User: The target is cytochrome c biogenesis protein CcdA: MEARAHIVVFITTATAEEAQRIANILVSGRKAACVNIVPQVHSRFWWRGKIDSADEALLVVKTKAALLDKLIGLVKENHSYEVPEIVALPIVGGNPDYLQWLDDETE

The starting minibinder is: SLSDEEEARIIERLLVQAVLTDSDAERVKLTKRIHKVVKDDAGLDRFFAIAERMRARLEEALAKASGEDAERVEAMLRHLEGVATPMKRSYR

Co-folded model of the target and the binder:
Amino acid sequence: MEARAHIVVFITTATAEEAQRIANILVSGRKAACVNIVPQVHSRFWWRGKIDSADEALLVVKTKAALLDKLIGLVKENHSYEVPEIVALPIVGGNPDYLQWLDDETE
Amino acid sequence: SLSDEEEARIIERLLVQAVLTDSDAERVKLTKRIHKVVKDDAGLDRFFAIAERMRARLEEALAKASGEDAERVEAMLRHLEGVATPMKRSYR
Repeated sequence: MEARAHIVVFITTATAEEAQRIANILVSGRKAACVNIVPQVHSRFWWRGKIDSADEALLVVKTKAALLDKLIGLVKENHSYEVPEIVALPIVGGNPDYLQWLDDETE
Repeated sequence: SLSDEEEARIIERLLVQAVLTDSDAERVKLTKRIHKVVKDDAGLDRFFAIAERMRARLEEALAKASGEDAERVEAMLRHLEGVATPMKRSYR
């Protein structure tokens, strides 16, 4: 992944309150330019040999690839899960003014 | 190591603290402490047994509550889910 590449990072949290707190940490720390919060998602997953479910929240994080490792560390420090769901996808293109703003607001 | 009774008491004490605090950051710290106490499937079963009893009491209280009291009980139920969900999503 190119160091200058822009990425979207999906992070699942147990609650909307946790999502808000983590979003604030990422933005105030300049590890993300923007975080959208989806306050409720319905999750299904294998747990102890059975399919179980939970209501969770989802963060949609916009940042650059160079910050991913620091972002992961910061999220793990502040996340209630032992193995938090943190997955990055490349932004293959976009509005160049927006992407420039993304670069300007991250460190 | 801890006896089953000692483990259950510690889990319940931490869970009560996590449900009562208004600080999400503190609740996450308490949840991590519960993760450290729950070391096996038996401990996990004890945690969920305690959590389900607490949920039932809170739901009963909510049915009788109104106004500010109802809001407070609703918050406690959300806080309880905020501890219980991590125990499902983190186990392994």

Where does it sit?

Advisor: In the model, it covers the target's Phe45, Trp47 and Tyr81, amid charged residues including Arg48, Asp52, Glu56 and Glu85. Binder helix 2 meets target Arg21 and Ser80, helix 3 meets Trp47 and Arg48, and helix 4 crosses the aromatic patch. All structures and binding outcomes here are computed, not measured.

User: Binder Asp41 grazes target Arg48, and binder Leu44 rests against target Trp47 and Arg48. Say whether Asp41→Glu + Leu44→Phe raises binding.

Advisor: It doesn't; predicted binding is flat. Glu41 forms a salt bridge with target Arg48, while Phe44 only skims leucine's partners, so a gain may offset a loss. The starting design remains the template.

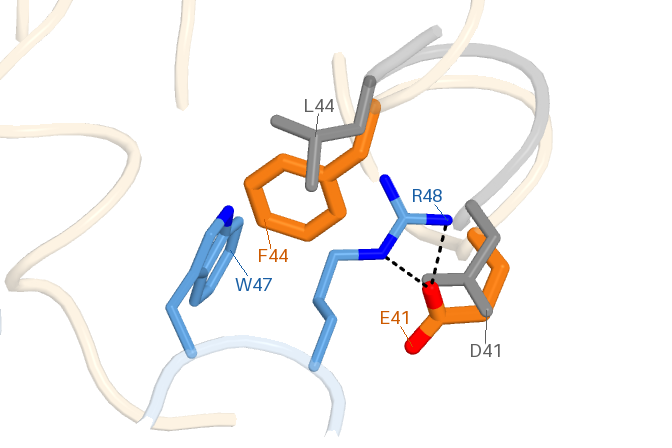
Leu44→Phe + Asp41→Glu beside target Trp47 and Arg48, with old side chains gray, new ones orange and target residues blue. Throughout, dashed lines are the polar contacts of just the one model drawn; the description keeps to bonds found in a majority of the models.

User: Binder Gly82 brushes target Ala14 and Thr15. Binder Arg89 lies against target Phe45 and Tyr81 and pairs with Glu56 and Glu85. Would Gly82→Thr + Arg89→Tyr be worth keeping?

Advisor: No, predicted binding declines sharply, and no reliable pose emerges. Tyrosine cannot replace arginine's salt bridges, though threonine might also crowd the interface.

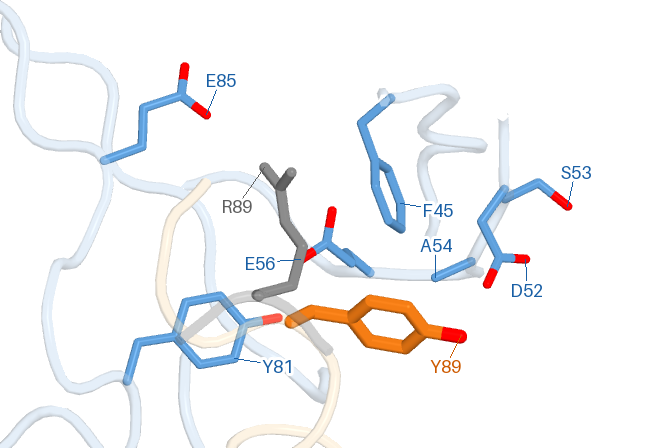
Arg89→Tyr near target Phe45, Glu56, Tyr81 and Glu85.

User: Binder Phe48, in helix 3, leans on target Trp47. Is the Phe48→Gln variant a stronger binder?

Advisor: No, it is predicted to be weaker, and its placement becomes uncertain. A flexible polar amide probably covers the tryptophan less well than an aromatic ring does.

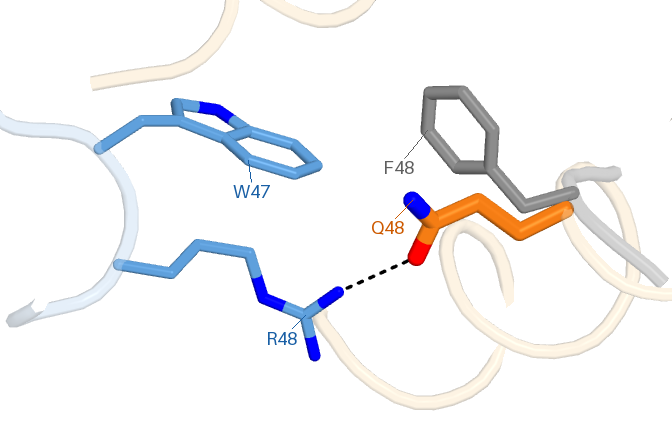
Phe48→Gln beside target Trp47 and Arg48.

User: Binder Thr31, in helix 2, hardly reaches target Ser80. After Thr31→Val, does it bind more or less avidly?

Advisor: More avidly, the prediction suggests. Val31 settles against target Ser80, and binder Arg92 gains a salt bridge to target Glu82. Replacing a hydroxyl with a methyl likely improves packing with little added bulk. This becomes the template.

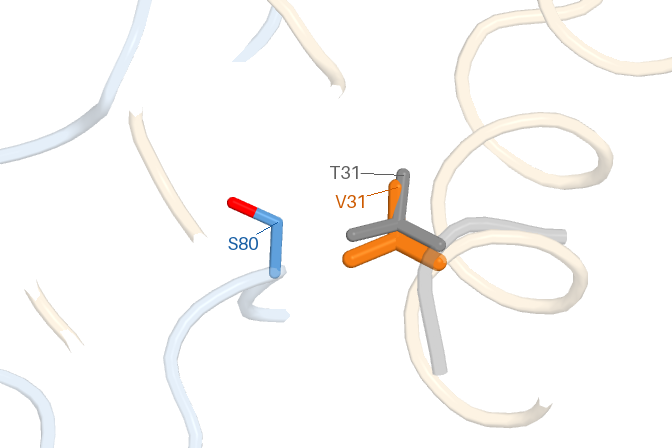
Thr31→Val beside target Ser80.

User: Binder His35 contacts target Ser80 and Glu82, while binder Asp41 and Thr85 meet target Arg48 and Ala14, respectively. Binder Lys88 touches target Phe45 and Trp47 and pairs with Asp52. Say whether His35→Arg + Asp41→Val + Thr85→Asn + Lys88→Val raises binding.

Advisor: It doesn't; it greatly lowers predicted binding, leaving no dependable pose. The valines remove charged partners for target Arg48 and Asp52, a plausible cause, but no change is isolated.

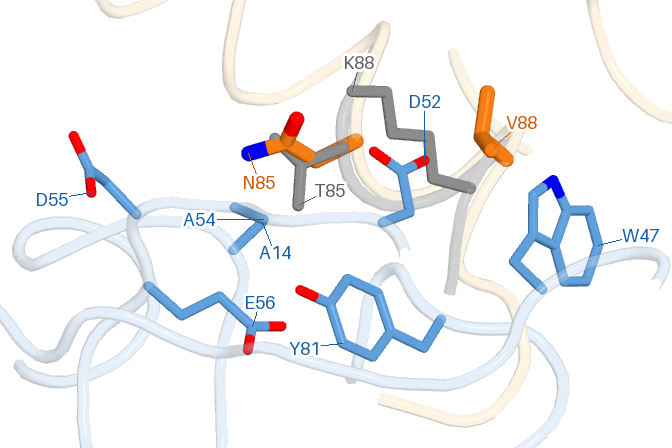
Lys88→Val + Thr85→Asn near target Ala14, Trp47 and Asp52.

User: Binder Val28 touches target Ser80, and binder Arg89 bridges target Glu56 and Glu85. If Val28→Leu + Arg89→Tyr were adopted, would it be worth keeping?

Advisor: No, modelled binding falls steeply, and the binder cannot be placed confidently. Both Tyr89 variants fare alike, which suggests that the arginine matters, though each carries another change.

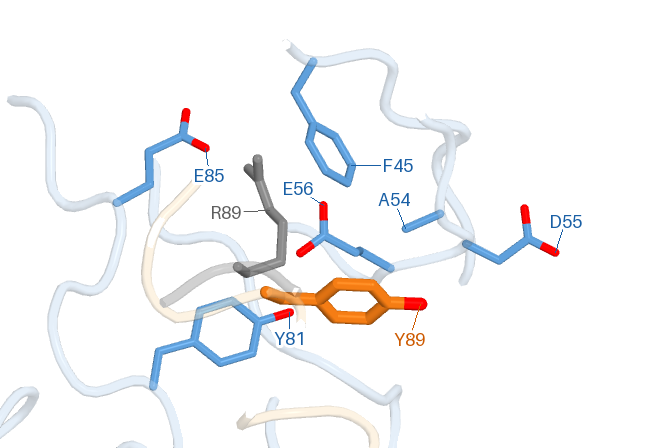
Arg89→Tyr among target Phe45, Glu56, Tyr81 and Glu85.

User: Binder Leu44 rests on target Arg48, while binder Glu81 has no steady partner. Is Leu44→Tyr + Glu81→His a stronger binder?

Advisor: Yes, stronger in the prediction. Tyr44 lies against target Trp47, and His81 hydrogen-bonds to the backbone of target Ala14 and Asp55. Binder Asp41 adds a backbone hydrogen bond with target Arg48. Aromatic packing and removing an acid near Asp55 may both help. Both changes enter the template.

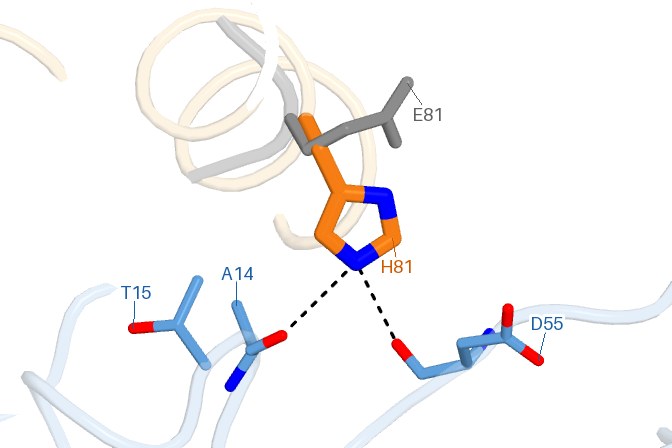
Glu81→His beside target Ala14, Thr15 and Asp55.

User: Binder Asp41 and Lys88 form salt bridges with target Arg48 and Asp52, respectively. After Asp41→Gln + Lys88→Tyr, is binding more or less avid?

Advisor: Much less avid, as modelled. Gln41 still touches target Arg48, and Tyr88 contacts target Phe45, Trp47 and Asp52, but both salt bridges vanish and binder Tyr44 leaves target Trp47. The new packing apparently cannot repay those losses.

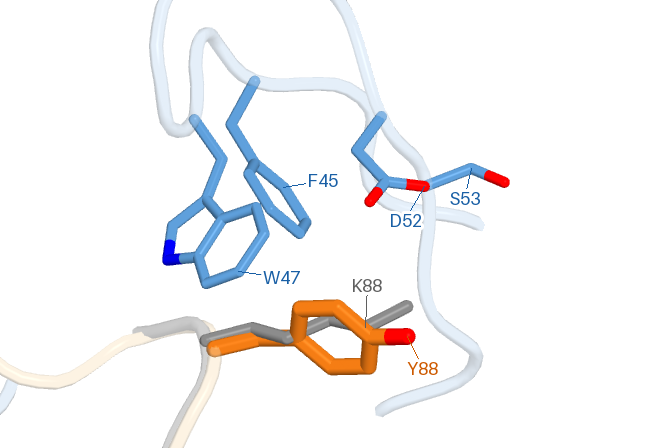
Lys88→Tyr near target Phe45, Trp47 and Asp52.

User: Binder Asp22 and Arg78 skim target Glu17 and Thr15. Binder Asp45 pairs with target Arg48, and binder Arg89 with target Glu56 and Glu85. Say whether Asp22→Asn + Asp45→Ile + Arg78→Lys + Arg89→Trp raises binding.

Advisor: It doesn't; computed binding drops. Asn22 and Lys78 stay marginal, and Ile45 has no lasting contact. Trp89 keeps the aromatic packing and hydrogen-bonds to target Glu56. Lost salt bridges at binder positions 45 and 89 are a likely cause.

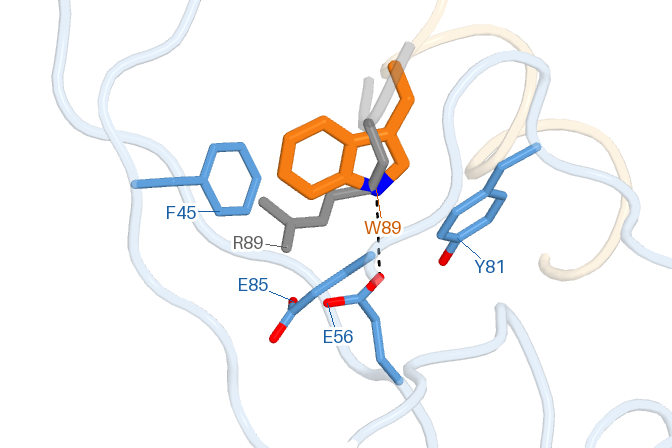
Arg89→Trp beside target Phe45, Glu56, Tyr81 and Glu85.

User: Binder Asp24 pairs with target Arg21 but sits against Glu17 and Glu18. Binder Tyr91, in the tail, grazes target Trp47. Would Asp24→Val + Tyr91→Pro be worth keeping?

Advisor: Yes, predicted binding improves. Val24 keeps the same neighbours, and Pro91 rests on target Val83. Relieving repulsion from target Glu17 may outweigh the lost salt bridge, though proline could also contribute. The template takes both.

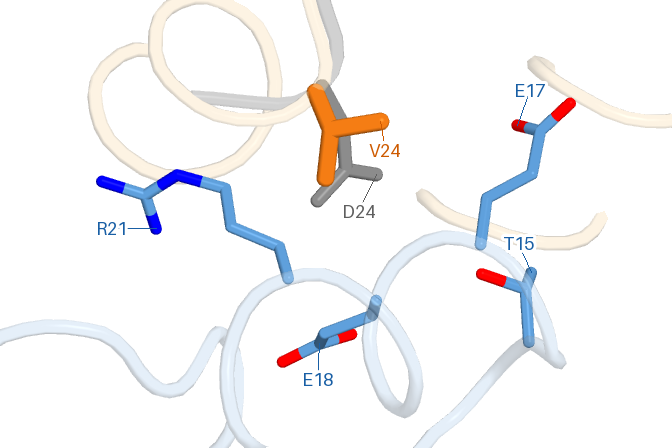
Asp24→Val beside target Glu17, Glu18 and Arg21.

User: Binder Ala25 touches target Arg21, and binder Met87 brushes target Trp47. Is Ala25→Gln + Met87→Tyr a stronger binder?

Advisor: No, it is predicted to be far weaker. Gln25 hydrogen-bonds to target Arg21, and Tyr87 gains a backbone hydrogen bond with target Trp47 as binder Lys88 loses its own. Binder Lys32 also releases target His79. Added bulk may shift the binder.

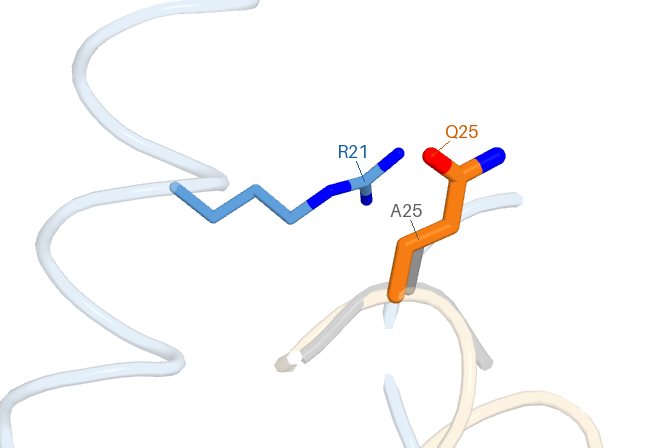
Ala25→Gln beside target Arg21.

User: Binder Ala25 and Thr85 rest on target Arg21 and Ala14, respectively. After Ala25→Gln + Thr85→Val, is binding more or less avid?

Advisor: Apparently neither; predicted binding looks unchanged, so the template stays. Gln25 touches target Arg21, and Val85 additionally reaches target Ala54 and Tyr81, without evident benefit. This points to Tyr87 in the previous decline, unless valine masks a cost of glutamine.

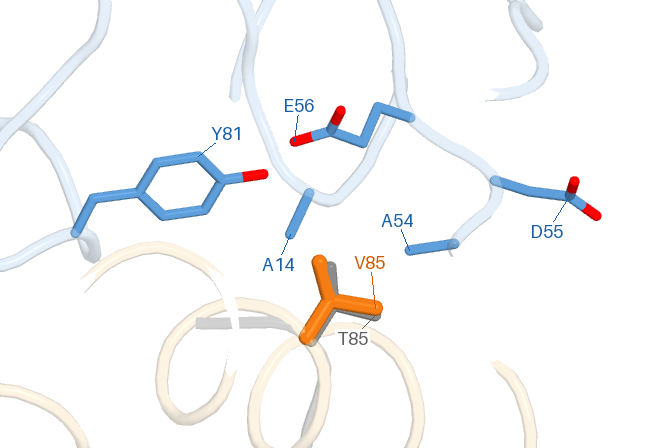
Thr85→Val near target Ala14, Ala54 and Tyr81.

User: Binder Lys32 hydrogen-bonds to the target backbone at Lys76 and His79, as binder His81 does at Ala14 and Asp55. Binder Tyr44 covers target Trp47 and Arg48, and binder Arg89 holds its glutamates. Say whether Lys32→Gly + Tyr44→Met + His81→Arg + Arg89→Asn raises binding.

Advisor: It doesn't; expected binding plunges, with no trustworthy pose. Several polar anchors are replaced together and glycine may loosen helix 2, so the causes cannot be separated.

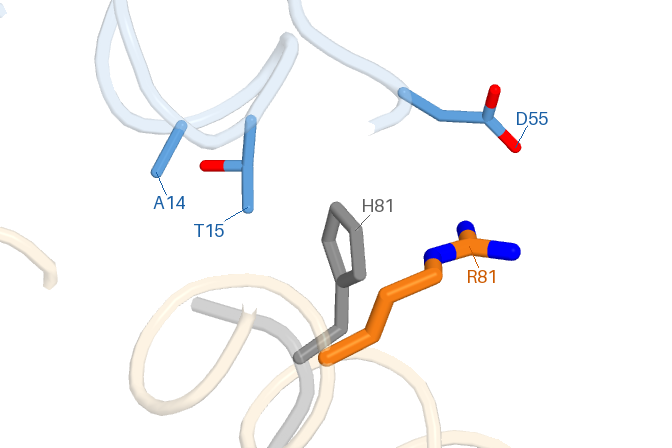
His81→Arg, laid onto the earlier design's pose, near target Ala14, Thr15 and Asp55.

User: Binder His35 contacts target Ser80 and Glu82, and binder Asp41 holds target Arg48. Binder Ala42 and Glu59 lack steady partners. Would His35→Arg + Asp41→Glu + Ala42→Glu + Glu59→Arg be worth keeping?

Advisor: No, predicted binding declines. Arg35 keeps histidine's contacts, Glu41 keeps the salt bridge but loses the backbone hydrogen bond, and the other two remain unengaged. Binder Val31 loses its packing and Lys32 switches partners, so helix 2 may sit less well.

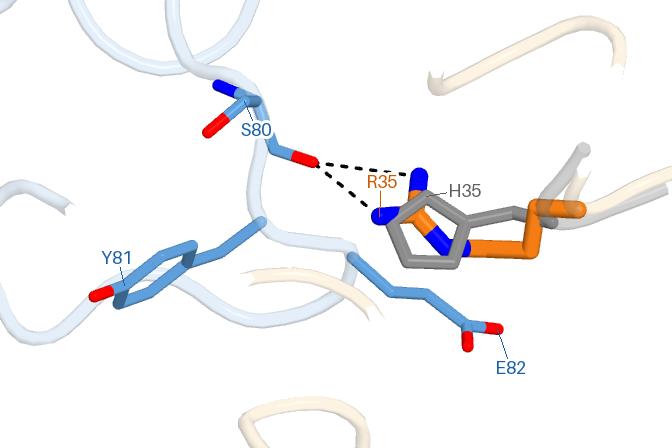
His35→Arg beside target Ser80, Tyr81 and Glu82.

User: Binder Met54 and Ala84 make no steady contact, and Met87 skims target Trp47. Binder Lys88 meets target Phe45 and Trp47 and pairs with Asp52. Is Met54→Ala + Ala84→Val + Met87→Leu + Lys88→His a stronger binder?

Advisor: Yes, stronger as computed. His88 nestles against target Phe45 and Trp47 and hydrogen-bonds to Asp52, while the other three make little or no contact. Binder Arg92 gains a backbone hydrogen bond with target Arg48. Histidine may combine ring packing with the bond to Asp52 that tyrosine lacks, but its effect is not isolated. All four join the template.

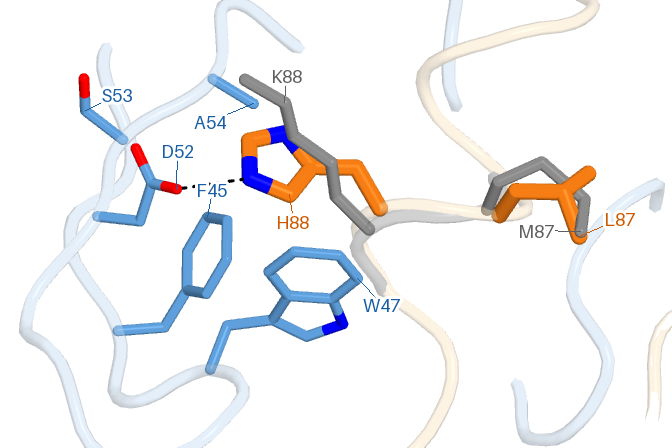
Lys88→His + Met87→Leu near target Phe45, Trp47 and Asp52.

User: Binder His35 hydrogen-bonds to the backbone of target Ser80 and Glu82 and lies against the latter. After His35→Lys, is binding more or less avid?

Advisor: Far less avid, by prediction. Lys35 keeps only the bond to target Ser80, binder Val31 loses its packing, and binder Lys32 switches partners. The Arg35 variant shows similar disturbances, suggesting that the compact ring seats helix 2 better than a long cation does.

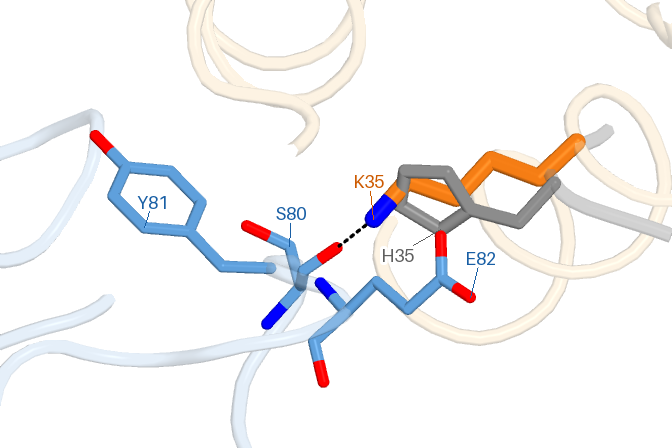
His35→Lys beside target Ser80, Tyr81 and Glu82.

User: Which design is best overall?

Advisor: The template carrying Asp24→Val + Thr31→Val + Leu44→Tyr + Met54→Ala + Glu81→His + Ala84→Val + Met87→Leu + Lys88→His + Tyr91→Pro. Its interface is modelled confidently, and its predicted binding is far better than the start's.

Its sequence is: SLSDEEEARIIERLLVQAVLTDSVAERVKLVKRIHKVVKDDAGYDRFFAIAERARARLEEALAKASGEDAERVEAMLRHLHGVVTPLHRSPR

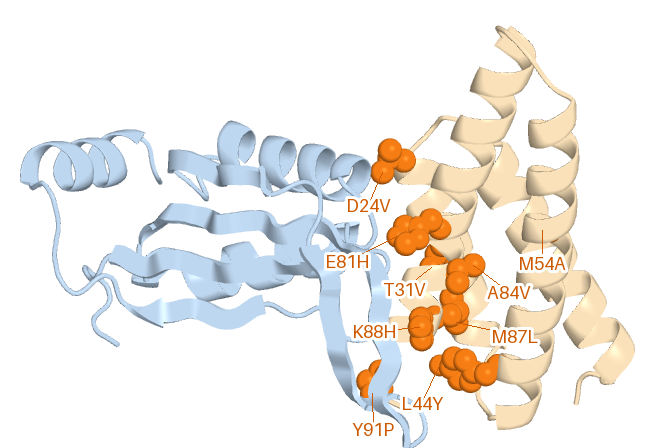
The final complex, with the target pale blue, the binder pale orange and side chains that differ from the start as orange spheres.

User: What does this target want from a binder?

Advisor: On binder helix 4, the predictions favor Arg89 against target Glu56 and Glu85, a hydrogen-bonding ring such as His88 by target Trp47 and Asp52, and His81 against the target backbone. On helix 3, they favor aromatics at 44 and 48 for target Trp47, and acids at 41 and 45 for target Arg48. On helix 2, they favor valines at 24 and 31, with Lys32 and His35 bonding to the target backbone. Only binder positions 31, 35 and 48 are tested alone, so the other preferences are less certain.

The predictions argue against removing the charge at binder position 89, putting glutamine at 48 or a long cation at 35, and probably placing a bulky ring at 87. They favor added packing where the polar anchors around the target's aromatic patch survive.